# Mutating a minibinder against a Bacteroidales DNA-binding protein

A tryptophan, with its broad aromatic ring, is the most distinctive residue of this largely helical site on a Bacteroidales DNA-binding protein. All structures and binding outcomes here come from computation, not measurement.

Target: MAFDYDYTGNPALLDRRKVAFFASRVVLPAVEEQVLRWAKACCATDRVVISGFQSPLEKSVFELLLKARHPVIWALGRALYCRYPPAVEEALAEQRILIFAVRNARRTGWQTAQTRNYTIATMAEESVYALRTDGRPSSLDVLCGLELGRKPVRCFPQ

Starting binder, the first lead: MKMSEEERKAYEAIMFLFQVLGDEDLKSKEGRENAKKRLLSYLKANGFSEITEEDFEELVEGRSEEKLAKFLRKIRRISQEAKAKQ

Structure prediction before any mutation:
Amino acid sequence: MAFDYDYTGNPALLDRRKVAFFASRVVLPAVEEQVLRWAKACCATDRVVISGFQSPLEKSVFELLLKARHPVIWALGRALYCRYPPAVEEALAEQRILIFAVRNARRTGWQTAQTRNYTIATMAEESVYALRTDGRPSSLDVLCGLELGRKPVRCFPQ
Amino acid sequence: MKMSEEERKAYEAIMFLFQVLGDEDLKSKEGRENAKKRLLSYLKANGFSEITEEDFEELVEGRSEEKLAKFLRKIRRISQEAKAKQ
Repeated sequence: MAFDYDYTGNPALLDRRKVAFFASRVVLPAVEEQVLRWAKACCATDRVVISGFQSPLEKSVFELLLKARHPVIWALGRALYCRYPPAVEEALAEQRILIFAVRNARRTGWQTAQTRNYTIATMAEESVYALRTDGRPSSLDVLCGLELGRKPVRCFPQ
Repeated sequence: MKMSEEERKAYEAIMFLFQVLGDEDLKSKEGRENAKKRLLSYLKANGFSEITEEDFEELVEGRSEEKLAKFLRKIRRISQEAKAKQ
């Protein structure tokens, strides 16, 4: 798939090996702990983390990766922002982040969040999922199941 | 590691669904009708004729994670049942 999106930052990160990260909006504290341990370990690897960085745990991982100066790709379900928080501006200046708009919507919505997740999955060589365990249906469970037959997938809880 | 033909069709159908959801304006009658026609025509042609107009309407009226998951699981169930019959 050709990269044909509005972007800012370092597009050379697209040539790196990428790990997709998806987290449900509600996860157990034990799942959060496992994921943050994974994220710390990921900082010692050459994997670039690609995510929407939108759900609470996804944002926590984003903050961890930015503090560690680990390269990331931030996929948006909306148009690029006019300005970014200091940690993101620092990453842009140091060329350790790529930010791109999967769709140029005014804000991320249900439709564009789904298209964003599809795009992230197609771009990554492996995927990591933090899943809810309360029995409620999740589209991430289905996406995880589909990816198990196509690429390396790691799911939390283990 | 190797996908069955039925699993591959389900994967492609779900990726097509995500494409249609990104392409069409579901807030307008025209966009919603176009999305319905595109999706259901594709599904019928690819072994998922059990997915109905009612399934589509439930999905787009709810526009929720629960309704999306329900829709996707129906696609997977149809695929799994087709595989089991071989």

Each mutant is made from the current lead and compared with it. Mutated residues belong to the binder, and the residues they touch to the target.

## Y11N

Problem: Y11, in helix 1, packs against L146 and R150. Is Y11N a downgrade?

Solution: Yes, a predicted downgrade. No reliable pose emerges, perhaps because asparagine covers less surface than the ring.

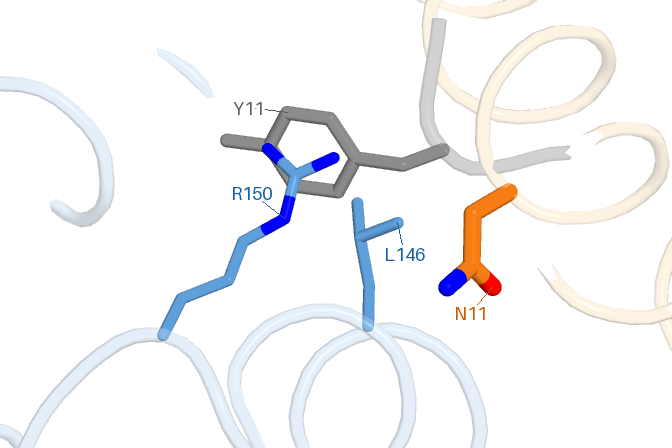
Y11N beside target L146 and R150, with the old side chain gray, the new orange and target residues blue. These views use one predicted model apiece and draw its polar contacts as dashes; some don't hold up in repeat predictions, and the text doesn't count them.

## Y11N+S41T

Problem: Y11 again starts against L146 and R150, while S41, in helix 2, has no lasting contact. Is Y11N+S41T better, worse or the same?

Solution: Worse, by prediction. Placement is again uncertain, so threonine offers no apparent rescue.

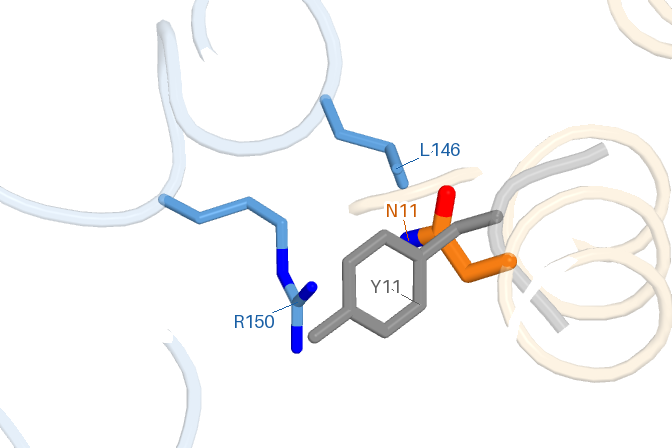
Y11N with target L146 and R150.

## R63I+L72F

Problem: Loop residue R63 rests on W110, and L72, in helix 4, on S139 and V142. Would I regret ordering R63I+L72F?

Solution: Probably; predicted binding worsens, with no dependable pose. Phenylalanine might crowd V142, but either mutation could be responsible.

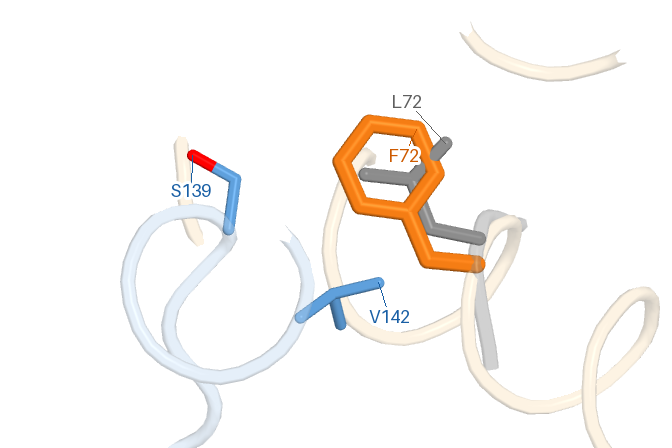
L72F overlaid on the lead's pose, near target S139 and V142.

## R63N

Problem: R63 lies against W110. How does R63N alone affect complex formation?

Solution: It is predicted to be disfavoured, and docking is uncertain. This lead may suit a long side chain beside the ring better than a short amide.

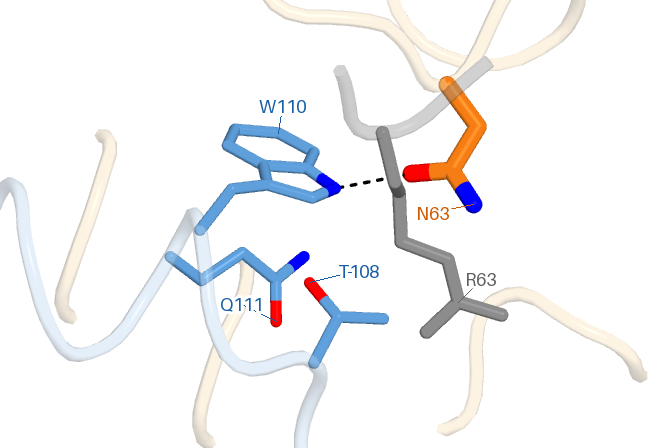
R63N near target T108, W110 and Q111.

## E66Y+A69M+L72V

Problem: In helix 4, E66 forms a salt bridge with R136, A69 touches P137 and S138, and L72 meets S139 and V142. Is E66Y+A69M+L72V a step down?

Solution: Yes, in the model, which finds no convincing pose. Losing the charge pair or reshaping the packing could explain it.

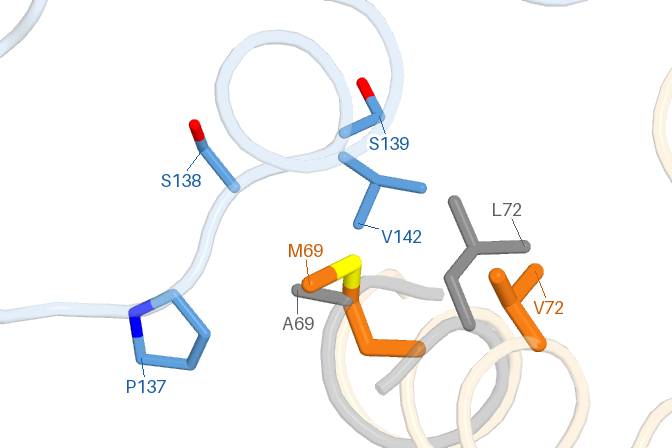
A69M and L72V with target P137, S138, S139 and V142.

## M15G+R76K

Problem: M15, in helix 1, packs against Y118; R76, in helix 4, grazes V142 and G145. How does M15G+R76K compare?

Solution: Far better, by prediction, and it becomes the current lead. G15 only brushes Y118, and K76 brushes G145. Binder M3 gains packing on G149, binder L21 on Q111, and binder F18 gains a backbone hydrogen bond with T115. Removing methionine may let helix 1 settle, though neither mutation is tested alone.

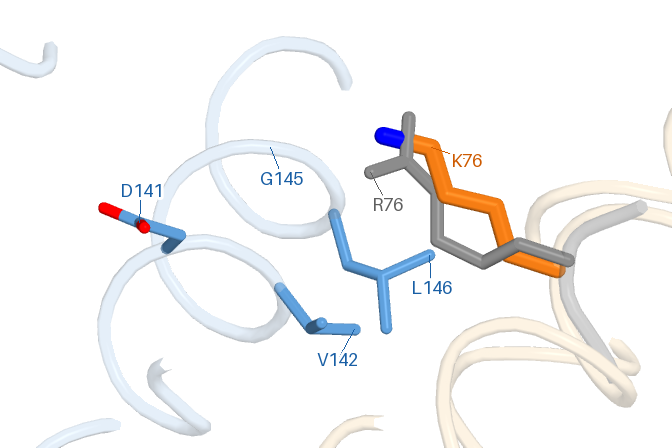
R76K near target D141, V142, G145 and L146.

## E24R+S64N

Problem: Loop residue E24 makes a backbone hydrogen bond with Q111, and S64 skims W110. Would E24R+S64N be a regrettable order?

Solution: Probably; predicted binding falls sharply, with no trustworthy pose. Charge reversal might disturb the loop, but the contacts do not settle the cause.

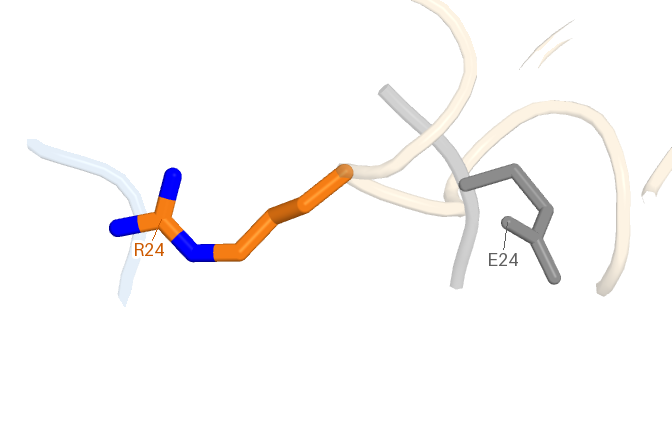
E24R overlaid on the lead's pose, with no target residue close enough to draw.

## Y11N+A69V

Problem: Y11 now packs against Y118, L146 and R150, and A69 against P137 and S138. What does Y11N+A69V do to complex formation?

Solution: It is predicted to be favoured, and both mutations join the lead. N11 keeps only L146, V69 keeps both partners, and some packing elsewhere disappears. Valine may fit the target loop more snugly. Since Y11N fared worse earlier, its effect may depend on the background, or A69V may outweigh it.

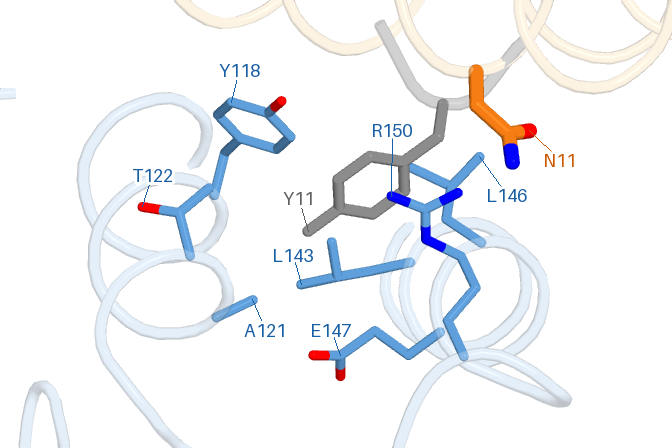
Y11N amid target residues including Y118, L146 and R150.

## I14Q+K44R

Problem: I14, in helix 1, touches L146; K44, in helix 2, has no stable contact. Should I14Q+K44R count as a downgrade?

Solution: Yes, a large predicted one. Q14 still meets L146, and R44 stays unengaged. Despite new contacts elsewhere, binder D23 loses its salt bridge with R103, binder F18 its bond with T115, and binder L21 its packing on Q114. Those losses may explain the drop.

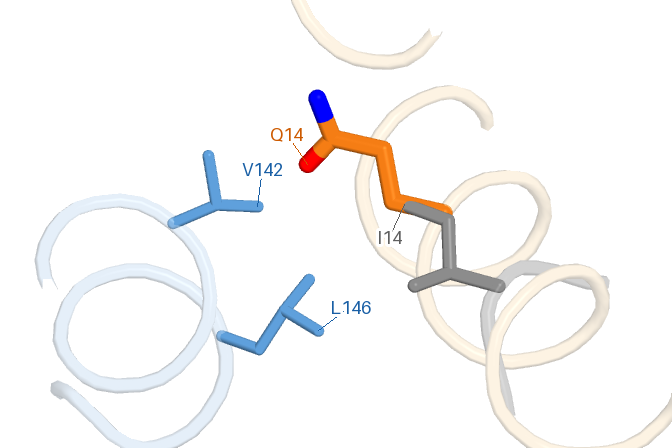
I14Q beside target V142 and L146.

## D23Y+E24N+E65F

Problem: D23 pairs with R103, E24 bonds to Q111 through backbone, and E65, in helix 4, hydrogen-bonds to the side chain and backbone of S139. Is D23Y+E24N+E65F better, worse or unchanged?

Solution: Much worse in the prediction, with placement unresolved. Three carboxylates go at once, and aromatic rings probably cannot replace their polar interactions.

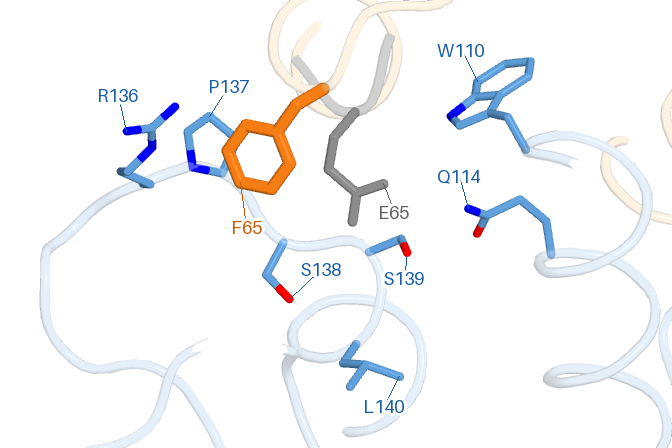
E65F overlaid on the lead's pose, near target residues including W110, R136 and S139.

## I14W+L21H+R63F

Problem: I14 touches L146, and R63 grazes W110 and Q111. L21, in helix 1, packs against Q111 and Q114 and bonds to Q111 through backbone. Would I regret I14W+L21H+R63F?

Solution: Probably; binding is predicted to be much poorer, without a credible pose. Three new rings may overcrowd the interface.

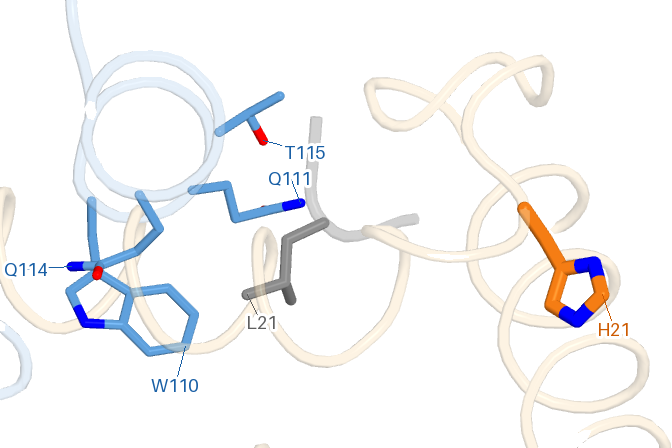
L21H overlaid on the lead's pose, with target W110, Q111, Q114 and T115.

## N11F

Problem: N11 packs only against L146. What is the effect of N11F on complex formation?

Solution: It is predicted to be disfavoured. F11 packs against Y118, L146 and R150 and adds a backbone hydrogen bond with Y118, while binder L21 loses Q114. The ring may shift helix 1; extra local contact does not guarantee improvement.

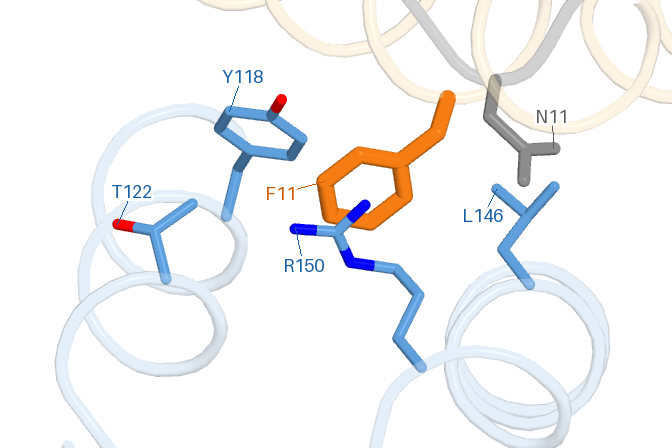
N11F with target Y118, T122, L146 and R150.

## L21G+L59A+E66L

Problem: L21 engages Q111 and Q114, L59 in helix 3 brushes W110, and E66 now rests on P137. Is L21G+L59A+E66L a downgrade?

Solution: Yes, a steep predicted one, with no settled pose. Trimming two leucines plausibly hollows out the packing around W110 and Q111.

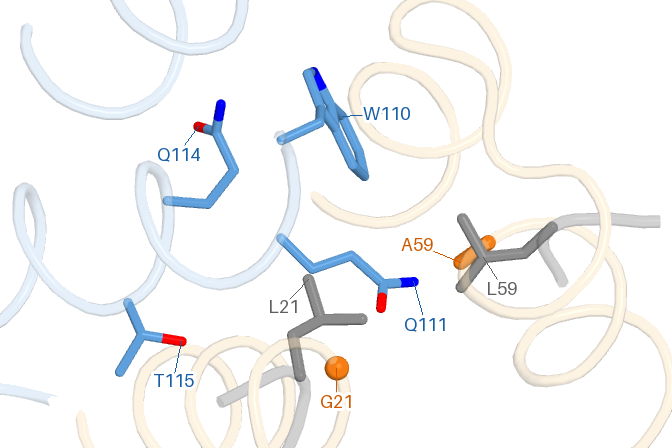
L21G and L59A near target W110, Q111, Q114 and T115.

## I14Q+G22V+D25N

Problem: I14 touches L146, G22 in helix 1 makes a backbone hydrogen bond with T115, and loop residue D25 has no persistent contact. Where does I14Q+G22V+D25N stand against the lead?

Solution: It is predicted to be better, and takes over. Q14 keeps L146, V22 packs against T115 and Y118, and N25 skims R103 and Q111. Binder L21, V22 and E24 all make backbone hydrogen bonds with R103, while binder F18 trades Q114 and T115 for L146. Valine may fill space that glycine left empty, though credit cannot be divided. I14Q's earlier poor showing evidently depended on its company.

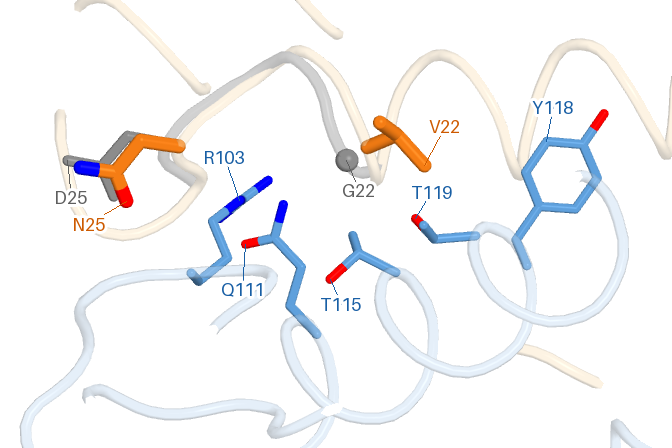
G22V and D25N, with the old binder overlaid on the new pose, near target R103, Q111, T115 and Y118.

## L26F+L59A

Problem: Loop residue L26 packs against W110 and Q111 and bonds to Q111 through backbone; L59 now packs against W110. Is L26F+L59A an order I would regret?

Solution: Probably; predicted binding drops greatly, and the pose is unreliable. Enlarging one leucine and shrinking the other may spoil the fit around the tryptophan.

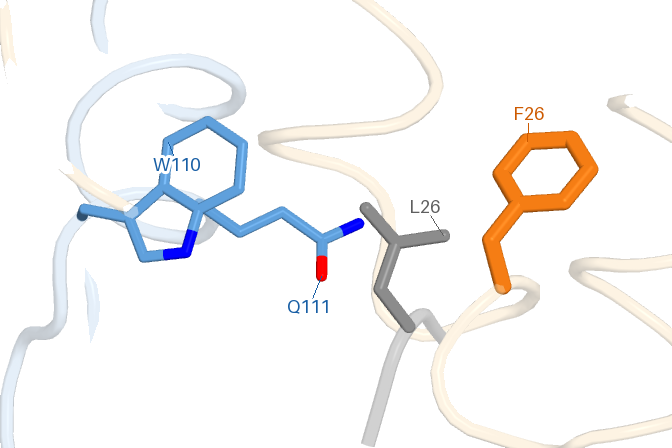
L26F overlaid on the lead's pose, beside target W110 and Q111.

## R63G

Problem: R63 again lies against W110. What does R63G mean for complex formation?

Solution: It is predicted to be favoured, and the mutation is kept. G63 hardly touches W110, and binder E65 loses its packing on S138, so contacts do not explain the gain. Glycine may relax the loop in a way asparagine did not in the starting binder.

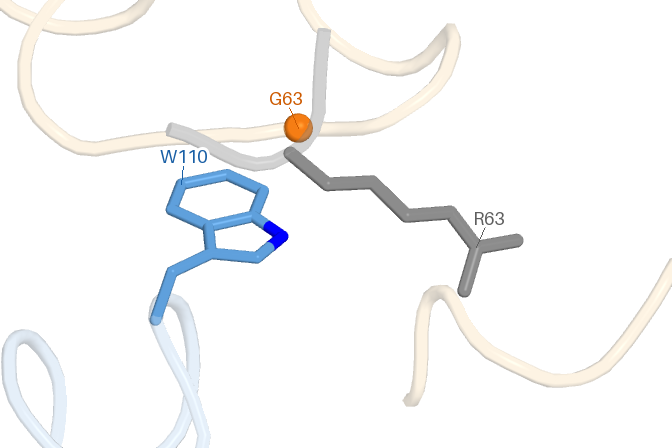
R63G beside target W110.

## What the target wants

The best design carries Y11N+I14Q+M15G+G22V+D25N+R63G+A69V+R76K. It has a confidently modelled interface and is predicted to bind far better than the start.

Final binder: MKMSEEERKANEAQGFLFQVLVDENLKSKEGRENAKKRLLSYLKANGFSEITEEDFEELVEGGSEEKLVKFLRKIKRISQEAKAKQ

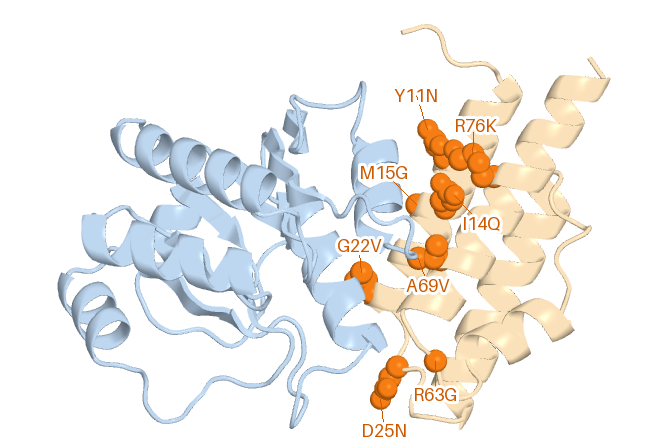
The final complex, target pale blue and binder pale orange, with changed side chains as orange spheres.

The predictions favour leucines at binder positions 21, 26, 59 and 68 around target W110. Binder F18 and V22 supply nonpolar cover for target Y118, while binder V69 and L72 fit target P137 and V142 respectively. Polar anchoring comes from backbone hydrogen bonds linking binder 21, 22 and 24 to target R103, and from binder E65 bonding to target S139.

In this background, the predictions favour glycine at binder 63 and asparagine over phenylalanine at 11. Glycine at 15 also features, though it was only tested alongside R76K. They discourage trimming or enlarging the leucines around the tryptophan and replacing binder D23, E24 or E65, although that evidence comes from combined mutations.